Interviewer: The target is an (S)-ureidoglycine aminohydrolase cupin domain-containing protein from Sphingomonadaceae, possibly a single domain of it: MAAIKFMARQAFDALGEGKPVPEPLGVPVSHVRSMSQPSSSAAGTRCGVWECTPGRWRRQITQAEFCHFLEGDCTFEPEDGEPVVINGGDVIYFPENSLGVWDVRETCRKIFILFDESATA

The starting nanobody, numbered sequentially along its chain, is: EVQLVESGGGLVQPGGSLRLSCAASGVTFSDSVMGWFRQAPGKGREFVATHYSSSRSDRTNYADSVKGRFTISRDNAGNSVYLQMNSLRAEDTAVYYCLFVEYLDDNIYDYLTYWGQGTQVTVSS

Predicted starting complex, target first:
Amino acid sequence: MAAIKFMARQAFDALGEGKPVPEPLGVPVSHVRSMSQPSSSAAGTRCGVWECTPGRWRRQITQAEFCHFLEGDCTFEPEDGEPVVINGGDVIYFPENSLGVWDVRETCRKIFILFDESATA
Amino acid sequence: EVQLVESGGGLVQPGGSLRLSCAASGVTFSDSVMGWFRQAPGKGREFVATHYSSSRSDRTNYADSVKGRFTISRDNAGNSVYLQMNSLRAEDTAVYYCLFVEYLDDNIYDYLTYWGQGTQVTVSS
Repeated sequence: MAAIKFMARQAFDALGEGKPVPEPLGVPVSHVRSMSQPSSSAAGTRCGVWECTPGRWRRQITQAEFCHFLEGDCTFEPEDGEPVVINGGDVIYFPENSLGVWDVRETCRKIFILFDESATA
Repeated sequence: EVQLVESGGGLVQPGGSLRLSCAASGVTFSDSVMGWFRQAPGKGREFVATHYSSSRSDRTNYADSVKGRFTISRDNAGNSVYLQMNSLRAEDTAVYYCLFVEYLDDNIYDYLTYWGQGTQVTVSS
């Protein structure tokens, strides 16, 4: 098995054109640029980099996520529970089915890994 | 492959109405987003309306500039989306593009956005 290397800061420079988020909730409309790779040895696992411009929009990720925000200012408003304010430098763990709304105030850039929690139970 | 075909555009006087249609083919998803963006001459594409549909729920969202005048609806059986545009104004003049979003591996970071060819709406007296 080979390690997968992302050169995180250079990876953002190589990202393509941004695209609008699937479910914007207002203006401005967030645009996302991302790159991810599946693990060849851990099915269902993906890791990568992600950039999102300001806007409010609906999150529809059902997998668990561990992420480190390199830059940004945003709030995640879960369907259940208290809003989470996120700034550059913060590390966030999203359990499976952490659905809700992103409120992005300053462009966010993060590194992430998505995985299935059932493999850890 | 996913293909989107818009229809229903045309020339209309201010205060008039049009109904846009978009038929999607090559799709099998019941949990997806369809919607409309528009592009006026010399501008980028702007959000108009989206419709999310799943087996459990539906959601709609509208740009502030069209709320109360436009209504999005969706025929889940045919994978068609519609935009009823009422009380049209000159500023609604644009090419209207149908949108379909396919999620990859339950991961919104990896999704594909498909666009139709566009249908022209012109609001002029």

Every structure and effect on binding here is computed, not measured.

What happens with Y52F and R59Y in the binder's CDR2?

Designer: This mutant is predicted to bind much more weakly, with no reliable pose. In the starting design, Y52 rests against target E23, and binder R59 forms a salt bridge with that glutamate despite lying near the target's positive R58. Tyrosine cannot supply the charge, which may explain the loss.

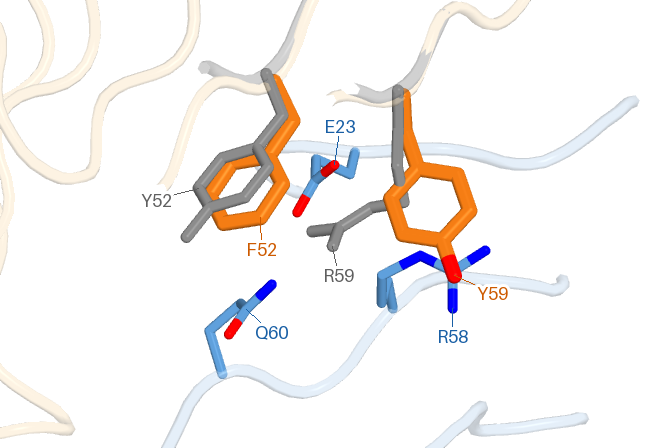
R59Y and Y52F on the earlier pose near target E23, R58 and Q60, with old side chains gray, new ones orange and target residues blue. In every panel, a dashed line is a polar contact in that particular model; a bond that most other predictions lack is treated as absent in the text.

Interviewer: And R59K with D110Y in CDR3?

Designer: Predicted binding is greatly reduced, and placement is again uncertain. Lysine keeps the charge at 59 but lacks arginine's broad hydrogen-bonding tip. Tyrosine removes the carboxylate that links D110 to target S36 and R46. Either edit could be responsible.

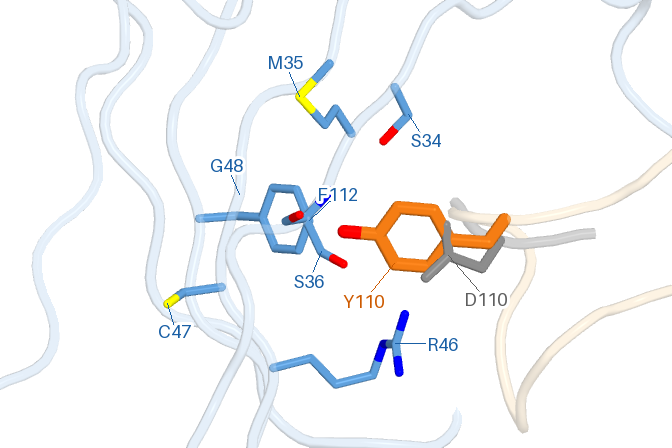
D110Y near target S34, S36, R46 and F112.

Interviewer: What about Y109E and Y111A, both in CDR3?

Designer: The mutant is expected to be a far weaker binder, with no trustworthy pose. Y109 sits among target W50, F112 and L114 and hydrogen-bonds to E65 and K110. Y111 lies against target K19 and P22 and bonds to the P20 backbone. Both rings disappear, and the new glutamate would bring charge into a largely hydrophobic pocket.

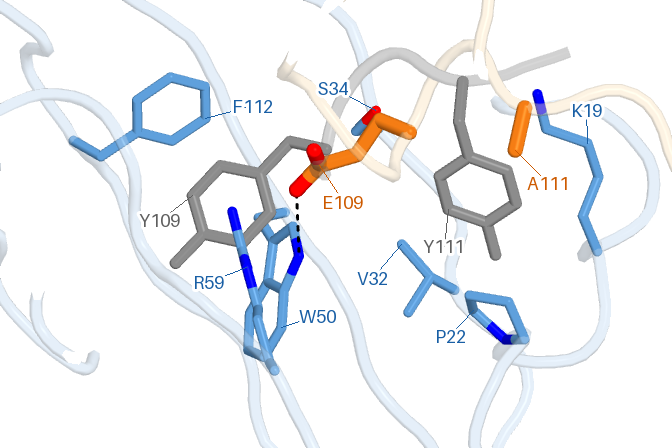
Y109E and Y111A near target K19, P22, W50 and F112.

Interviewer: Suppose the CDR3 edits are D106E and Y111Q?

Designer: Predicted binding is much weaker, and the binder finds no settled position. D106 only grazes target residues 60 to 62, so I suspect the other edit. Glutamine can hydrogen-bond, but offers no flat ring to lay against the target's proline-rich loop.

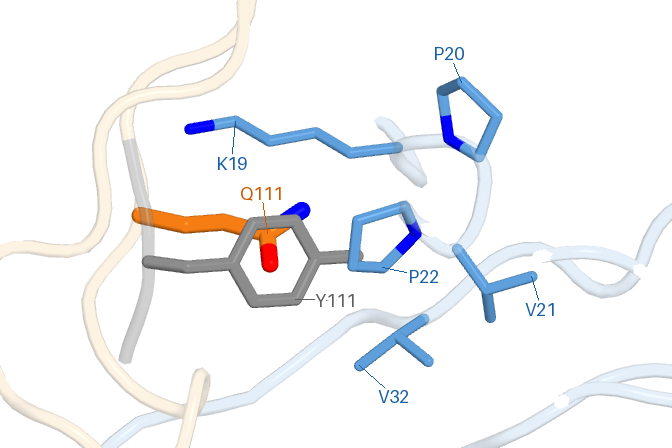
Y111Q beside target K19, P20, V21 and P22.

Interviewer: How do V101I and I108Y fare in CDR3?

Designer: Together they are predicted to bind much more tightly, and both carry forward. I101 touches target P22, as valine does. Position 108 trades packing on target W57 and I61 for T62, keeps Q60, and gains a backbone hydrogen bond to target R59. Binder D106 and N107 add backbone bonds to target T62 and R59, so the loop may be better seated, even though D110 loses its links to S36 and R46.

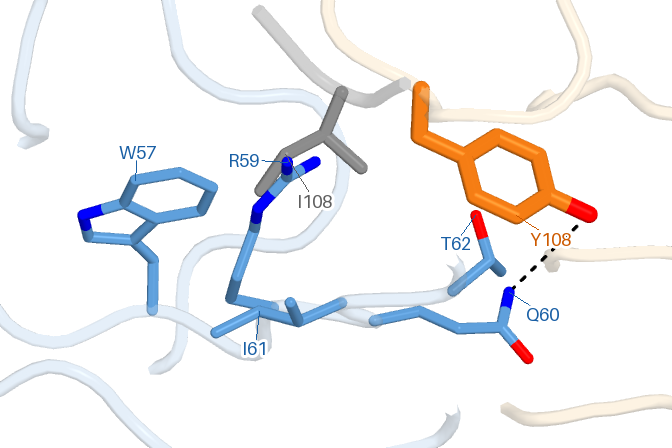
I108Y near target W57, R59, Q60, I61 and T62.

Interviewer: On that design, what do Y52R and Y108L do?

Designer: Predicted binding is essentially unchanged, so neither is kept. R52 gains a salt bridge to target E23 but gives up the hydrogen bond Y52 now makes to Q60. Leucine preserves the contacts of Y108, suggesting that this position does not need a ring.

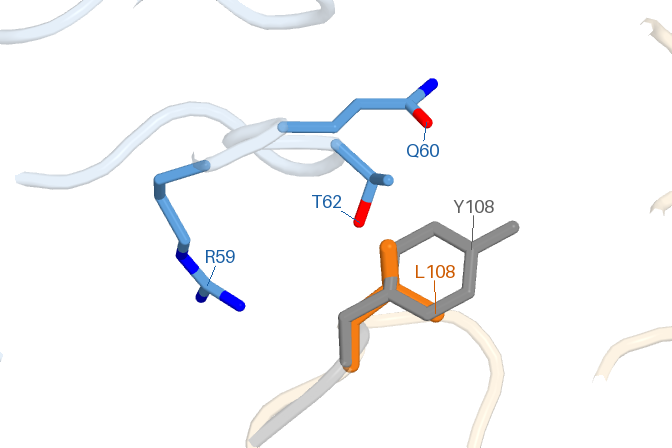
Y108L beside target R59, Q60 and T62.

Interviewer: And Y52N with Y103H in CDR3?

Designer: That pair is predicted to impair binding. Asparagine hydrogen-bonds to target E23 instead of Q60, while the smaller, more polar histidine fails to keep Y103's contact with P22. Y108 also loses its backbone bond to target R59. Poorer cover of the proline is one plausible cause.

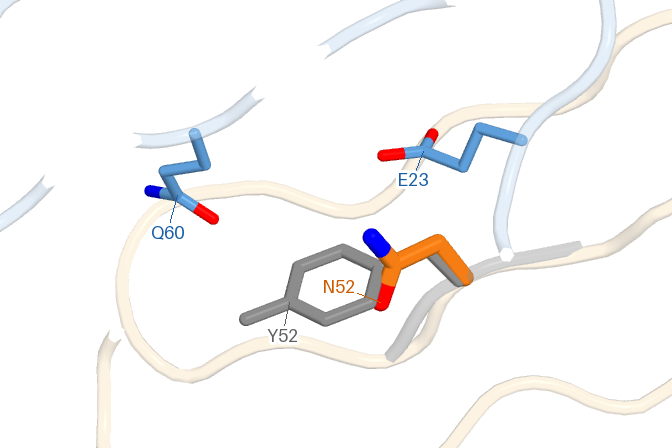
Y52N near target E23 and Q60.

Interviewer: What about L112D and T113V, at the end of CDR3?

Designer: Predicted binding is improved, making this the best design so far. Leucine has no stable contact, whereas aspartate brushes target K19. Valine extends threonine's packing on P20 to K19, although framework W115 leaves P20. A nearby negative charge and a more hydrophobic neighbor could both suit lysine, with its charged tip and greasy stem.

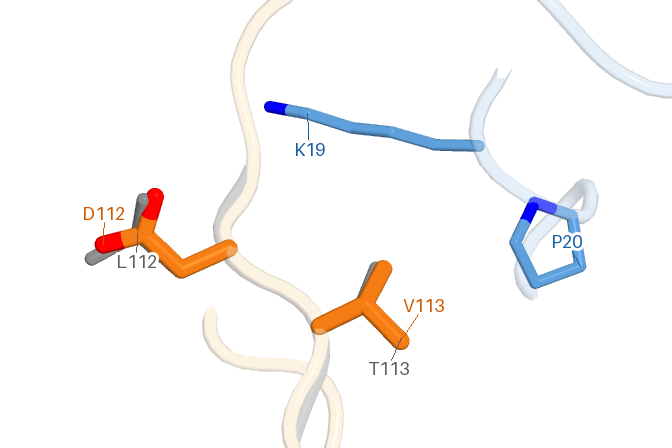
T113V and L112D beside target K19 and P20.

Interviewer: How about Y52I with R59K?

Designer: This mutant is expected to be a much weaker binder than the best design so far. Isoleucine still touches target E23 but cannot hydrogen-bond to Q60. Lysine makes no lasting contact, so the salt bridge to E23 is gone. Positive charge alone seems insufficient at binder position 59.

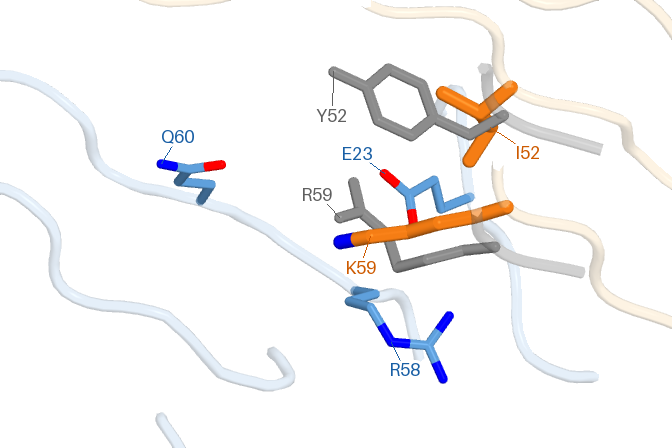
R59K and Y52I near target E23, R58 and Q60.

Interviewer: What if I101V is combined with Y108M?

Designer: Predicted binding stays about level, and the edits are not adopted. Valine still meets target P22. Methionine keeps the backbone bond to target R59 and the packing on T62, though not Q60. Binder D112 gains a salt bridge to K19, while Y52 and framework F47 lose contacts. Both edited positions appear to allow some choice of hydrophobic side chain.

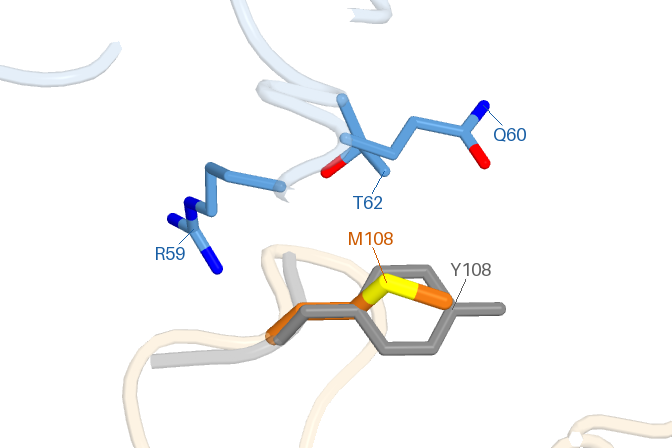
Y108M beside target R59, Q60 and T62.

Interviewer: And I101R with Y111I?

Designer: They are predicted to impair binding severely. Arginine keeps the contact with target P22 and bonds to the P20 backbone. Isoleucine retains the main-chain bond to K19, but loses tyrosine's packing and its bond to P20. The pose shifts, and binder D106 and N107 lose their hydrogen bonds, suggesting that the arginine cannot stand in for the missing ring.

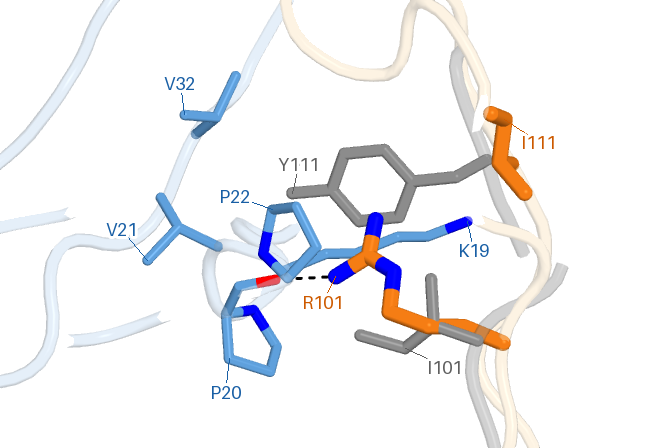
Y111I and I101R beside target K19, P20, V21 and P22.

Interviewer: What do Y109K and Y111R give?

Designer: Predicted binding is far weaker. K109 abandons the pocket formed by target W50, E65 and F112 and lies against R46. R111 keeps the hydrogen bonds to K19 and P20 but not the packing, and binder N107 and Y108 lose their backbone bonds to target R59. Flexible, charged chains seem poor substitutes for these rings.

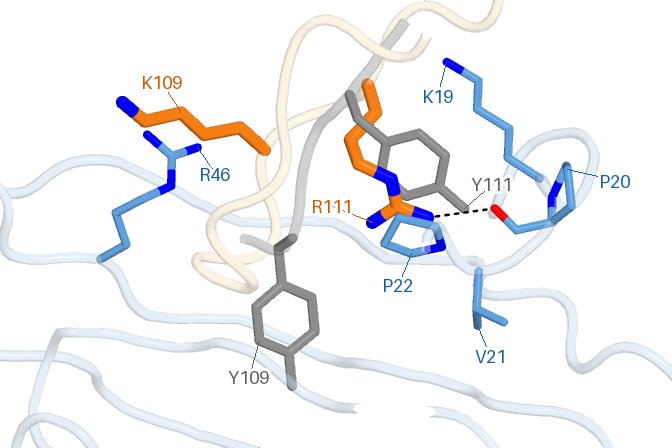
Y109K and Y111R near target K19, P20, P22 and R46, with the old binder laid onto the new pose.

Interviewer: And Y108H with Y109A?

Designer: The mutant is predicted to bind more weakly. Both new residues merely skim target R59. Alanine is too small to fill the pocket or reach E65 and K110, and histidine loses the hold on Q60 and T62. New bonds from binder N107 to the target backbone apparently do not compensate.

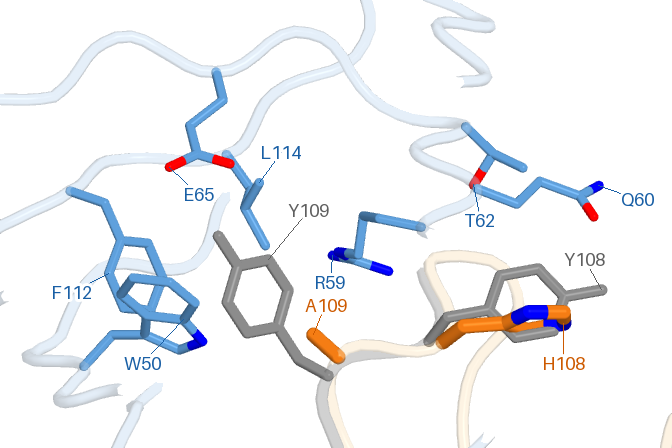
Y109A and Y108H near target W50, R59, Q60, T62, E65 and F112.

Interviewer: What about D31T in CDR1, together with Y52F?

Designer: This is expected to be a stronger binder, and it becomes the best design so far. Position 31 has no stable target contact before or after. F52 stays against target E23 without the hydroxyl that bonds to Q60, and framework N61 gains a hydrogen bond to E23. These contacts do not clearly explain the gain, but they make R59Y the likelier cause of the earlier predicted loss with Y52F.

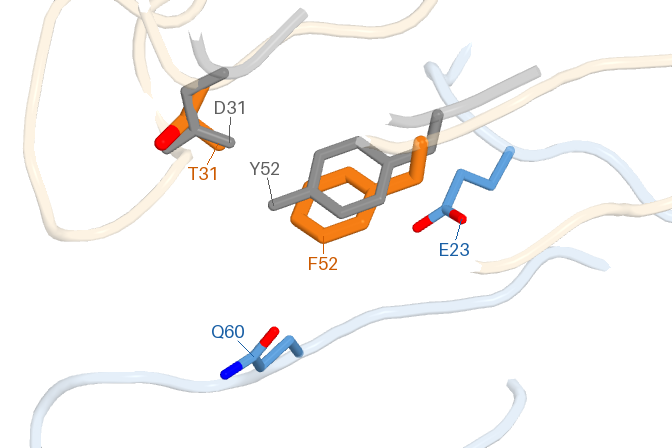
Y52F and D31T, with target E23 and Q60.

Interviewer: From there, how do R59K and Y111I fare?

Designer: Predicted binding is sharply reduced, and no dependable pose emerges. The edits remove both the arginine that pairs with target E23 and the ring against K19 and P22. Each also appears in other mutants with large predicted losses, though never alone.

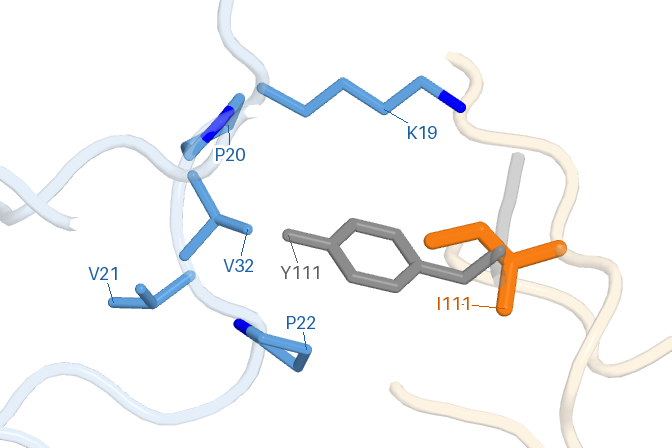
Y111I on the earlier pose, beside target K19, P20, V21 and P22.

Interviewer: And Y103F with D112E?

Designer: Predicted binding is about the same, so these are left out. Phenylalanine covers target P22 as tyrosine does, suggesting that the hydroxyl is dispensable. Glutamate, like aspartate, only just reaches K19.

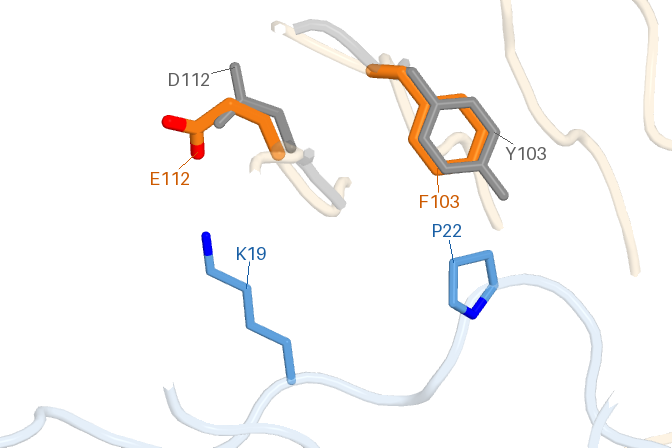
Y103F and D112E near target K19 and P22.

Interviewer: What happens with Y109F and V113L?

Designer: The pair is predicted to bind more weakly. Phenylalanine still packs against target W50, F112 and L114, but without a hydroxyl it cannot bond to E65 and K110. Leucine keeps P20 and loses K19. The missing hydrogen bonds probably matter, although the leucine may contribute.

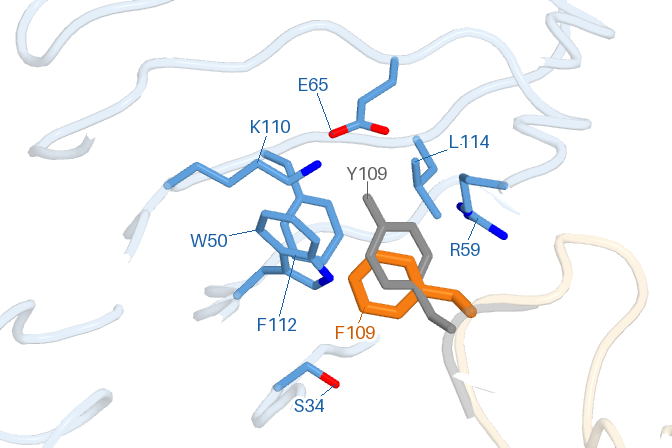
Y109F among target W50, E65, K110, F112 and L114.

Interviewer: And T50K in CDR2 with Y109M?

Designer: Predicted binding is much weaker. Threonine hardly meets the target, whereas lysine forms a salt bridge with E23, but binder N61 loses its bonds to E23 and R58. Methionine reaches target F112 and L114 while missing W50, E65 and K110. The new charge pair seems unable to offset a poorly filled pocket and may itself disturb its neighbors.

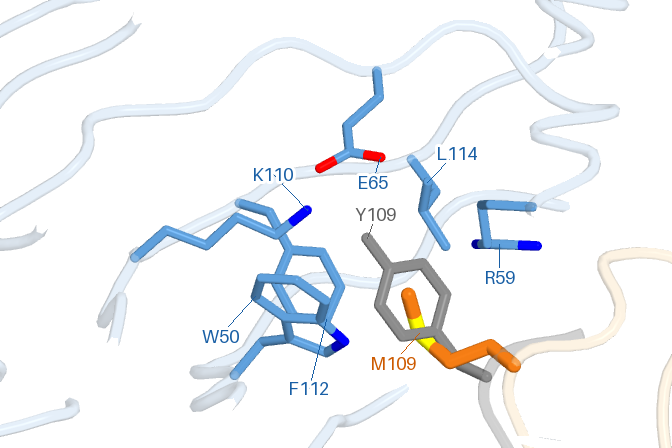
Y109M near target W50, E65, K110, F112 and L114.

Interviewer: Which design comes out best overall?

Designer: The one carrying D31T, Y52F, V101I, I108Y, L112D and T113V. It is predicted to bind much more tightly than the start, with a confidently modelled interface. Its sequence is: EVQLVESGGGLVQPGGSLRLSCAASGVTFSTSVMGWFRQAPGKGREFVATHFSSSRSDRTNYADSVKGRFTISRDNAGNSVYLQMNSLRAEDTAVYYCLFIEYLDDNYYDYDVYWGQGTQVTVSS

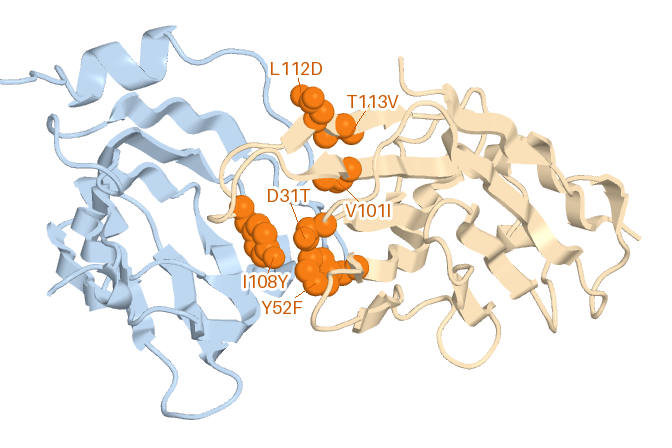
The final complex, with the target pale blue, the binder pale orange and the side chains that differ from the start as orange spheres.

Interviewer: So what does this target want from a binder?

Designer: The predictions favor three anchors, with the caution that edits always come in pairs. Tyrosine at binder 109 fills the pocket of target W50, F112 and L114 while bonding to E65 and K110. Tyrosine at 111 lies along the target's K19 to P22 loop. Arginine at binder 59 pairs with target E23.

Around them, the predictions favor isoleucine or valine at 101 and tyrosine or phenylalanine at 103, both against target P22. At 108, tyrosine, leucine or methionine keeps the backbone bond to target R59, part of a network through which binder residues 106 to 108 also hold T62 and Q63. An acid at 112 and valine at 113 suit the region of target K19 and P20, and phenylalanine at 52 sits well against E23.

They argue against replacing any anchor, even with lysine at 59 or phenylalanine at 109, and against histidine at 103 or 108. Extra salt bridges to target E23 from binder 50 or 52 come with no predicted gain, so preserving the aromatic packing and its hydrogen bonds takes priority.